Biochemist: The target is immunity protein Imm1 from Pirellulaceae.

Target sequence: MLKLQSIQDFHDVSDASELAGLLERLIAPDGTGAFWLHRDGECELALFLNGRRAAVYRSTDGSWSSTPHASDDDCEQFRLENGQIDDFPLSQCVPTADGIAAFLATARTGQLSGNIAWD

Starting minibinder: MSLSELEKEYNFDASDVAKKIVEKFGVSKKEVTEAIYEILKYVVNEDNGISEKELIKKINMPKDVFLELLLKVGKKLPIFISRIGKLVREVKR

Folding the sequences together gives this model.
């Protein structure tokens, strides 16, 4: 059973093909959002959006989105699940569209997407 | 907050997680439980600003054991997965 968790609620999803439309409805007008994909009651994938960039994490193996050669010291701020603002270094961030595509492709196939690097 | 207080607040069973790590790696349950407590304090911001590198050194656990522990904790506490993931990245480095 798939569920998409947003900051405010859980959304039942019958299959991964529904995720793109659901994300489009749930991402804030300013491009921000935080989302967790649950399979059978456990979180497997997370997407963080700050309106400028995305970060993606697969919790099953600990893989992060990656932009090799980007700064490990300079960060972008993201609003998290508890209202807390946290940083990810630029080396963990990717362009927003690439991060959304990576989240969707990884959810659909069960394999880390090929459109970004992963670390 | 104590470990038991954190467990109640976040509906987290530290003994169950520790048991699984002990079963897989044959390590000390006491040491794993202490590591879980330090991880929980870090993710809820009750750690007095400890850095990821400092926390990893303080816990002093073999990387493969610590990584598996972090993954199990993260699956149970999705609201803190961003901070768990930061530790995962630092352990892998």
């Amino acid at each position: 059973m798939l569920k998409l968790q947003s900051i405010q609620d859980f959304h039942d999803v019958s299959d991964a093909s529904e995720l793109a439309g659901l994300l489009e409805r749930l991402i804030a007008p300013d491009g921000t959002g935080a989302f967790w994909l649950h399979r059978d009651g456990e979180c497997e994938l997370a997407l963080f959006l700050n309106g400028r960039r995305a970060a993606v994490y697969r919790s099953t193996d600990g893989s992060w989105s990656s932009t090799p050669h980007a700064s490990d010291d300079d960060c972008e701020q993201f609003r998290l699940e508890n209202g807390q603002i946290d940083d990810f270094p630029l080396s963990q961030c990717v362009p927003t569209a690439d991060g959304i595509a990576a989240f969707l492709a990884t959810a659909r196939t069960g394999q880390l997407s090929g459109n970004i690097a992963w670390d | 907050m104590s470990l038991s207080e954190l467990e109640k607040e976040y509906n987290f069973d530290a003994s169950d997680v520790a048991k699984k790590i002990v079963e897989k790696f044959g390590v000390s349950k006491k040491e794993v439980t202490e590591a879980i407590y330090e991880i929980l304090k870090y993710v809820v911001n009750e750690d007095n600003g400890i850095s990821e590198k400092e926390l990893i050194k303080k816990i002093n656990m073999p990387k493969d054991v610590f990584l598996e522990l972090l993954l199990k904790v993260g699956k149970k506490l999705p609201i803190f997965i961003s901070r768990i993931g930061k530790l995962v990245r630092e352990v892998k480095r």

Structural biologist: All structures and binding effects here are predictions from evaluating modelled interfaces, not measurements.

Biochemist: The first candidate makes the replacements R89H and R93W in the binder's helix 6 and tail. How does it fare?

Structural biologist: By the model, it is less likely to bind than the start. Both arginines form salt bridges with target D72, and both bridges disappear. H89 still touches target W64 and Q92 but loses the hydrogen bond to S91, while W93 lies against target D119. Removing positive charge near this aspartate probably costs something.

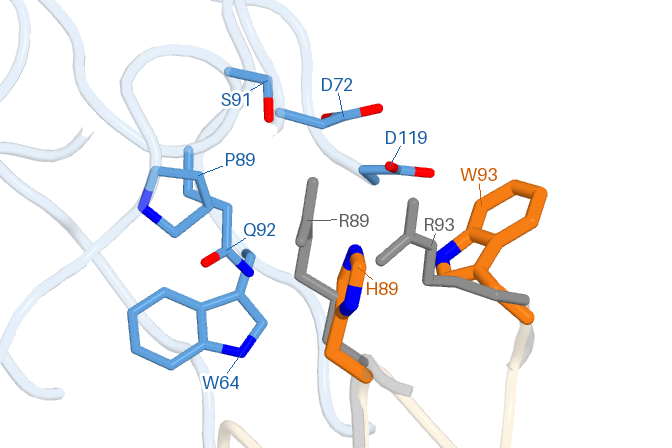
R89H and R93W near target W64, D72 and D119, with old side chains gray, new ones orange and target residues blue. Here and below, any dashes link polar atoms that lie close in one sampled model; a bond that most other predictions lack is treated as absent in the text.

Biochemist: What about P78F with I79S, in the loop before helix 6?

Structural biologist: The predicted chance of binding is about the same, so the start remains the working design. F78 still meets target W36 and H38 and adds Q5, but loses C43 and the backbone hydrogen bond to W36. S79 trades contact with target E81 for a backbone hydrogen bond to N82. Gains and losses may cancel.

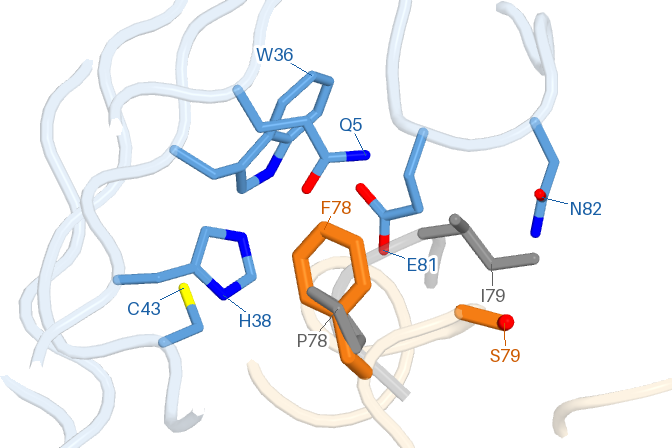
P78F and I79S with target Q5, W36, H38, E81 and N82.

Biochemist: And V88E, in helix 6?

Structural biologist: That is less likely to bind, the model says. The valine rests against target G62, whereas the glutamate hydrogen-bonds to target Y57, and binder I81 and R89 lose contacts. An acid may be poorly suited to this already acidic surface.

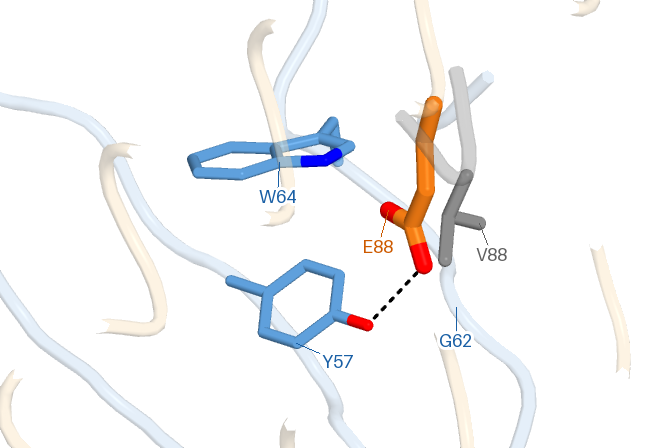
V88E with target Y57, G62 and W64.

Biochemist: What does G85Q do in the same helix?

Structural biologist: It lowers the modelled likelihood of binding. The glycine's backbone hydrogen-bonds to target W64. Glutamine also bonds to W64 and leans against it, but contacts shift elsewhere, and binder K76 loses its salt bridge to target E42. Having no side chain probably lets glycine bring the helix close.

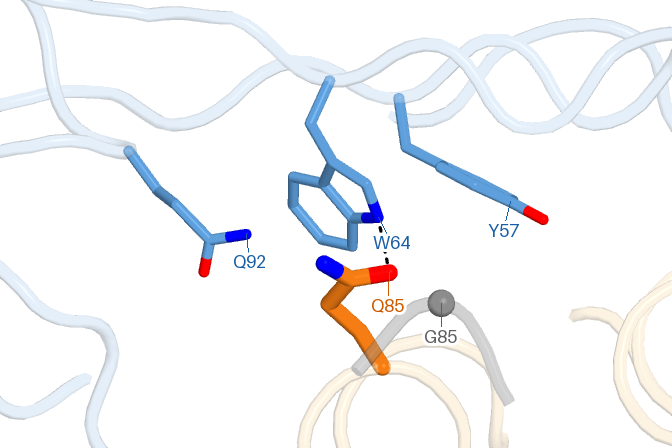
G85Q with target Y57, W64 and Q92.

Biochemist: Suppose helix 6 takes I81F and K92Q together?

Structural biologist: Binding becomes far less likely in the model, which finds no reliable placement for the binder. In the working design, I81 nestles against target C43, Y57 and S59, and K92 hydrogen-bonds to the backbone of target G62. This pair alone cannot tell us which replacement matters more.

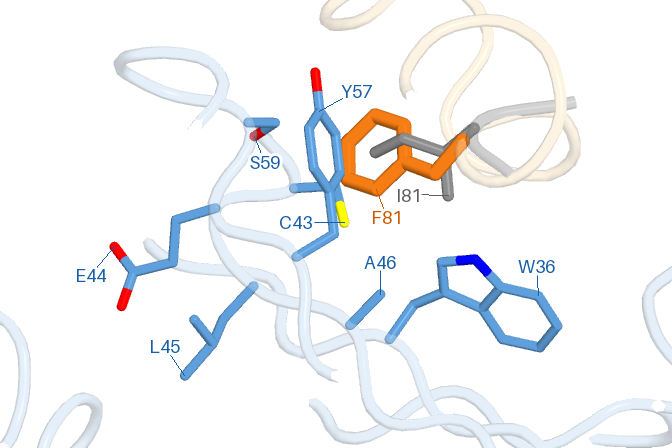
I81F with target W36, C43, Y57 and S59.

Biochemist: How about K92M by itself?

Structural biologist: The model rates it less likely to bind. Methionine has a similar reach but lacks lysine's amino group, so the hydrogen bond to target G62 gives way to a glancing contact. That lost bond, or the lost charge, is the likely cost.

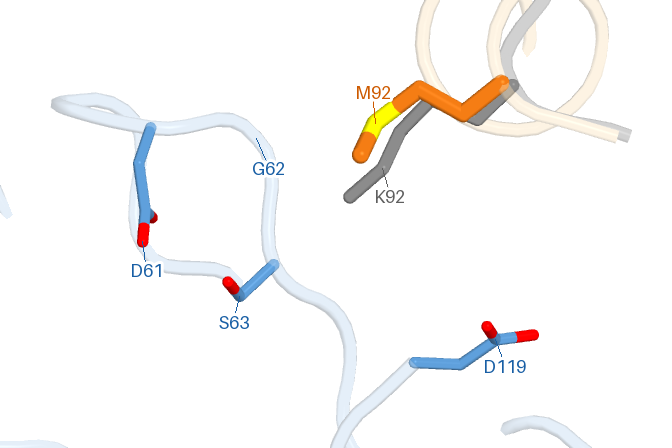
K92M with target D61, G62 and S63.

Biochemist: And R89K?

Structural biologist: It is about as likely to bind, by the model, and is not carried forward. Lysine still lies along target W64 and Q92. It loses arginine's bonds to target D72 and S91 but forms a salt bridge with D119. Either long, positive side chain seems to serve.

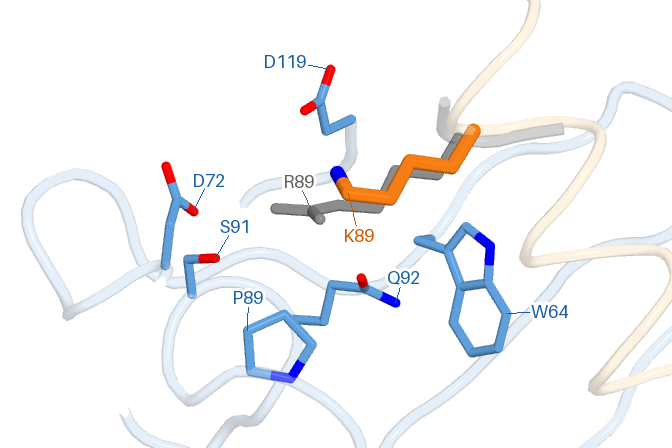
R89K with target W64, D72, Q92 and D119.

Biochemist: What happens with I81F alone?

Structural biologist: Predicted binding is less likely. The ring keeps isoleucine's partners and adds target W36 and A46, yet binder K76 loses its salt bridge to target E42, and binder R89 leaves target W64. The extra bulk may disturb how the whole binder sits.

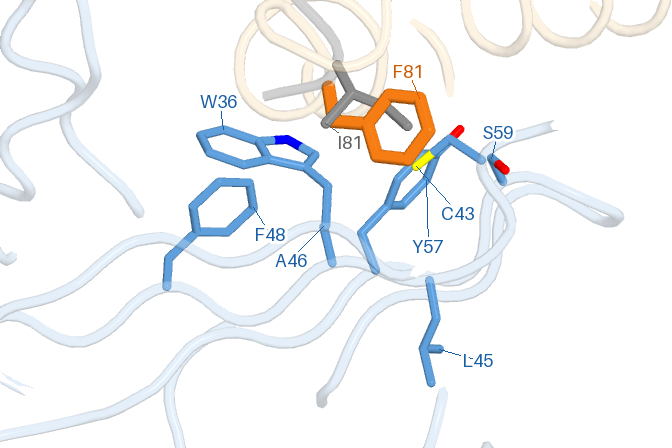
I81F with target W36, C43, A46, Y57 and S59.

Biochemist: Take K75A, in helix 5, with I81Y.

Structural biologist: That candidate is far less likely to bind, and the model cannot settle on how it docks. Alanine removes the long side chain that lies against target E42 and T60, while tyrosine puts a bulky ring where isoleucine meets target C43, Y57 and S59. Either could contribute.

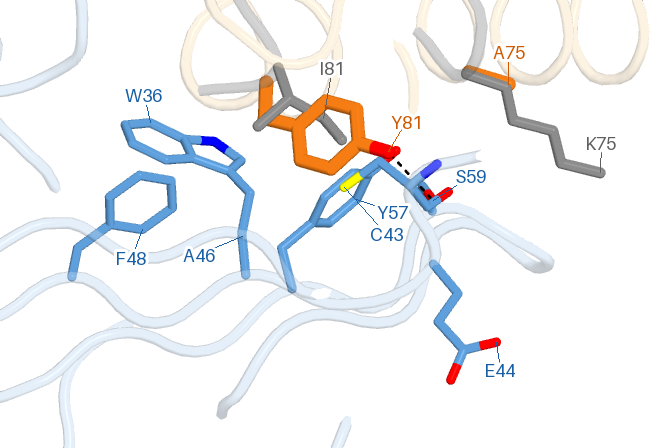
I81Y and K75A with target C43, Y57 and S59.

Biochemist: What about K86F, in helix 6?

Structural biologist: By the model, it is far more likely to bind, and it becomes the working design. Lysine has a salt bridge with target D86, a hydrogen bond to the D87 backbone and contact with F88. Phenylalanine gives up those polar bonds and fits among target W64, D86, F88 and Q92. Covering this aromatic patch is probably worth more than an exposed salt bridge. Binder R83 also gains contact with target Q84.

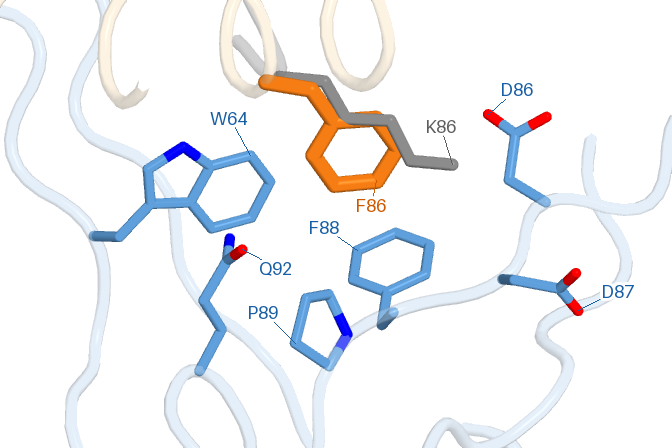
K86F with target W64, D86, F88 and Q92.

Biochemist: On that background, what do N45S, in a loop, and K75R do?

Structural biologist: Together they make binding more likely in the model, and both join the working design. Position 45 has no lasting target contact before or after. R75 keeps lysine's contacts with target S59 and T60 and the main-chain hydrogen bond with C43. It adds a salt bridge to target E42 and a further bond to the C43 backbone. Arginine's broad, charged tip is a plausible explanation, though neither replacement is tested alone.

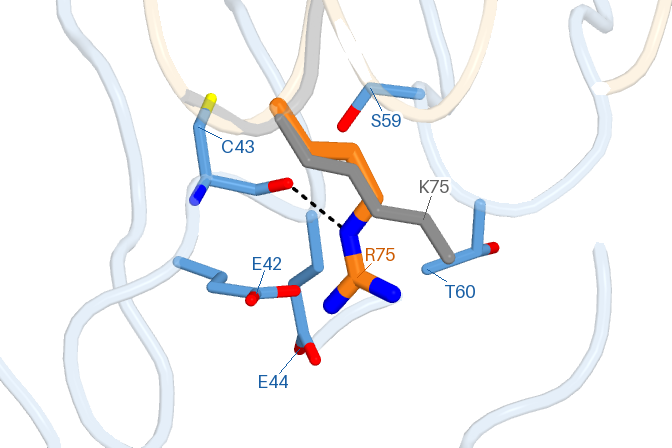
K75R with target E42, C43, S59 and T60.

Biochemist: And R83V, in helix 6?

Structural biologist: It is predicted to be far less likely to bind, with no dependable docking arrangement. R83 lies along target Q84 and D86 and forms a salt bridge with that aspartate. Valine has neither the reach nor the charge, and is also less comfortable in a helix.

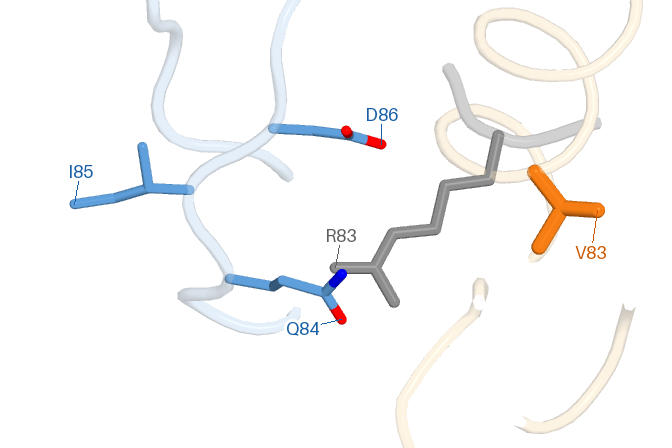
R83V with target Q84, I85 and D86.

Biochemist: How does I79N with R83Y compare?

Structural biologist: The modelled chance of binding drops sharply. I79 rests on target E81 and makes a backbone hydrogen bond to Q84, whereas asparagine only grazes E81 and N82. Y83 touches target L80 and hydrogen-bonds to Q84, but the D86 salt bridge goes. Binder R75 and P78 also lose hydrogen bonds. This fits a need for arginine at 83, although N79 may share the blame.

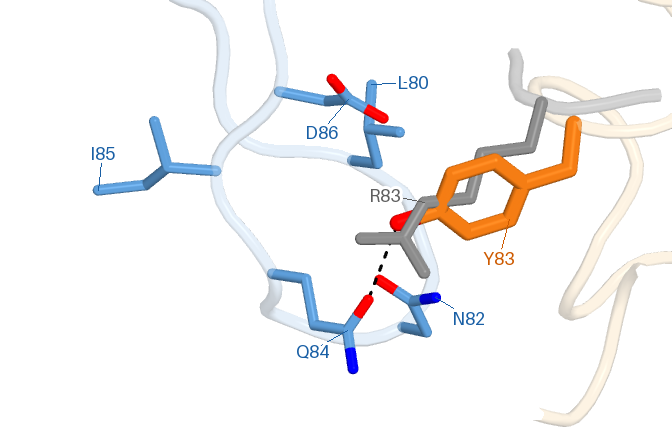
R83Y with target L80, Q84 and D86.

Biochemist: What if the loop takes I79Y and F80Y?

Structural biologist: Then it is less likely to bind, by the model. Y79 keeps target E81, adds W36 and hydrogen-bonds to Q5, but loses the backbone bond to Q84. Y80 touches target Q84 just as phenylalanine does. Beyond that lost bond, the contacts offer little explanation.

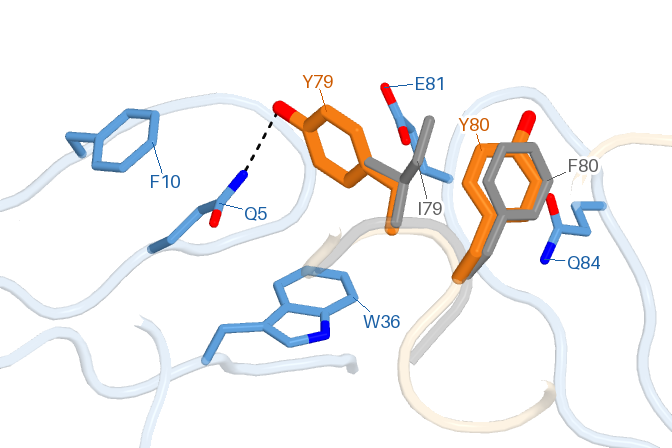
I79Y and F80Y with target Q5, W36, E81 and Q84.

Biochemist: Consider K20I, in helix 2, with R89D.

Structural biologist: The model finds binding less likely. Neither residue at 20 makes persistent target contact. D89 hydrogen-bonds to target W64 and Q92 but cannot pair with D72, and binder G85, F86 and V88 all lose contacts. Charge reversal near target aspartates is the likelier cause, though it is not isolated.

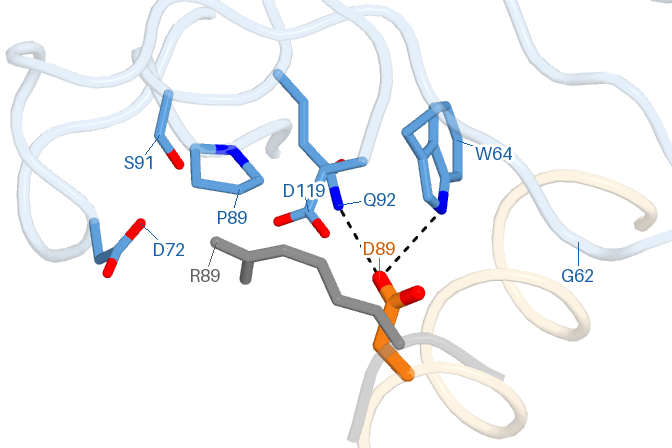
R89D with target W64, D72, Q92 and D119.

Biochemist: And F80Y on its own?

Structural biologist: It is far less likely to bind in the prediction. The binder shifts position, Y80 loses phenylalanine's contact with target Q84, and binder I79, S82 and R83 lose contacts too. Why a hydroxyl does so much is unclear, especially as the decline is smaller alongside I79Y.

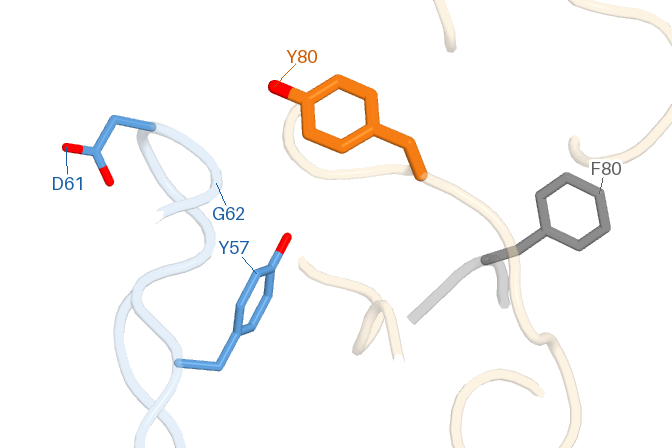
F80Y with target Y57, D61 and G62, the old binder being overlaid on the new pose.

Biochemist: What does E9K do, in helix 1?

Structural biologist: It leaves the predicted likelihood of binding essentially unchanged, and is not kept. Neither side chain stays in contact with the target, which is probably why the charge reversal matters little.

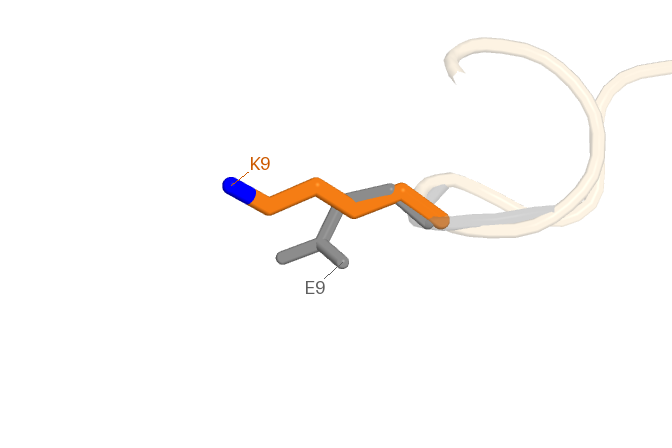
E9K, with no target residue close enough to draw.

Biochemist: How about G85M?

Structural biologist: By the model, binding is far less likely. Methionine presses against target Y57, W64 and F88, but glycine's backbone hydrogen bond to W64 is gone, and binder F80, S82 and R83 lose contacts. As with glutamine, a long side chain here seems to unseat the binder.

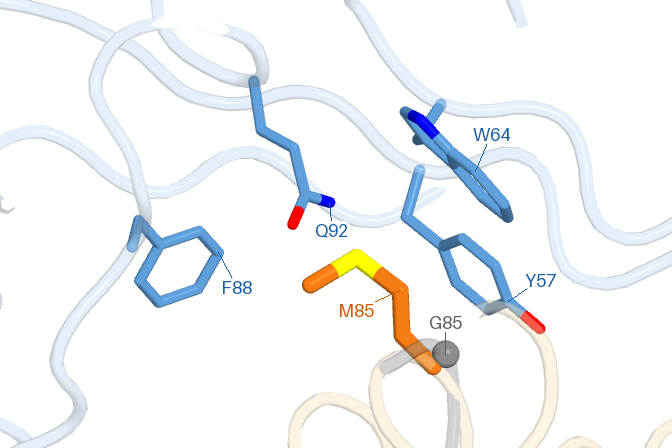
G85M with target Y57, W64, F88 and Q92.

Biochemist: Which design is best overall?

Structural biologist: The one carrying K86F, N45S and K75R. It is far more likely to bind than the start, by the model, and its interface is confidently predicted.

Final sequence: MSLSELEKEYNFDASDVAKKIVEKFGVSKKEVTEAIYEILKYVVSEDNGISEKELIKKINMPKDVFLELLLKVGRKLPIFISRIGFLVREVKR

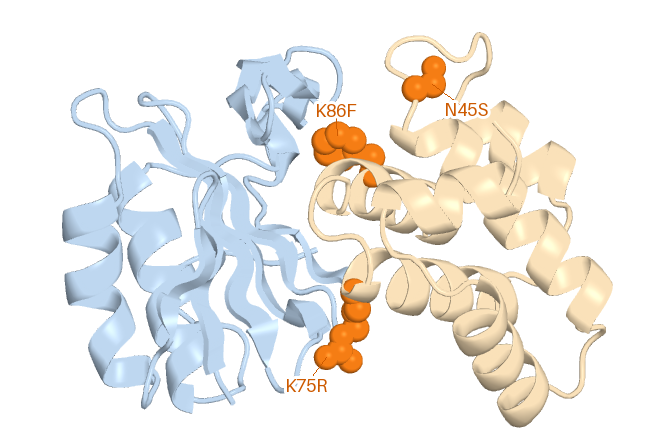
The final complex, with the target pale blue, the binder pale orange and side chains that differ from the start as orange spheres.

Biochemist: So what does this target want from a binder?

Structural biologist: The predictions favor an interface carried by the end of helix 5, the following loop and helix 6. At its center, they favor phenylalanine at binder 86 against target W64 and F88, glycine at 85, isoleucine at 81 and valine at 88. Around that, they favor long, positive side chains: arginine at 75 and lysine at 76 for target E42, arginine at 83 for target D86, arginine or lysine at 89 for target D72 or D119, and lysine at 92 for the target's G62 backbone. The loop tolerates some change at 78 and 79, but phenylalanine is preferred at 80.

They argue against long side chains at 85, aromatic rings at 81, tyrosine at 80, acids at 88 or 89, and removing the positive charge at 83 or 92. Extra contacts help little in these models when they come at the expense of how the rest of the binder sits.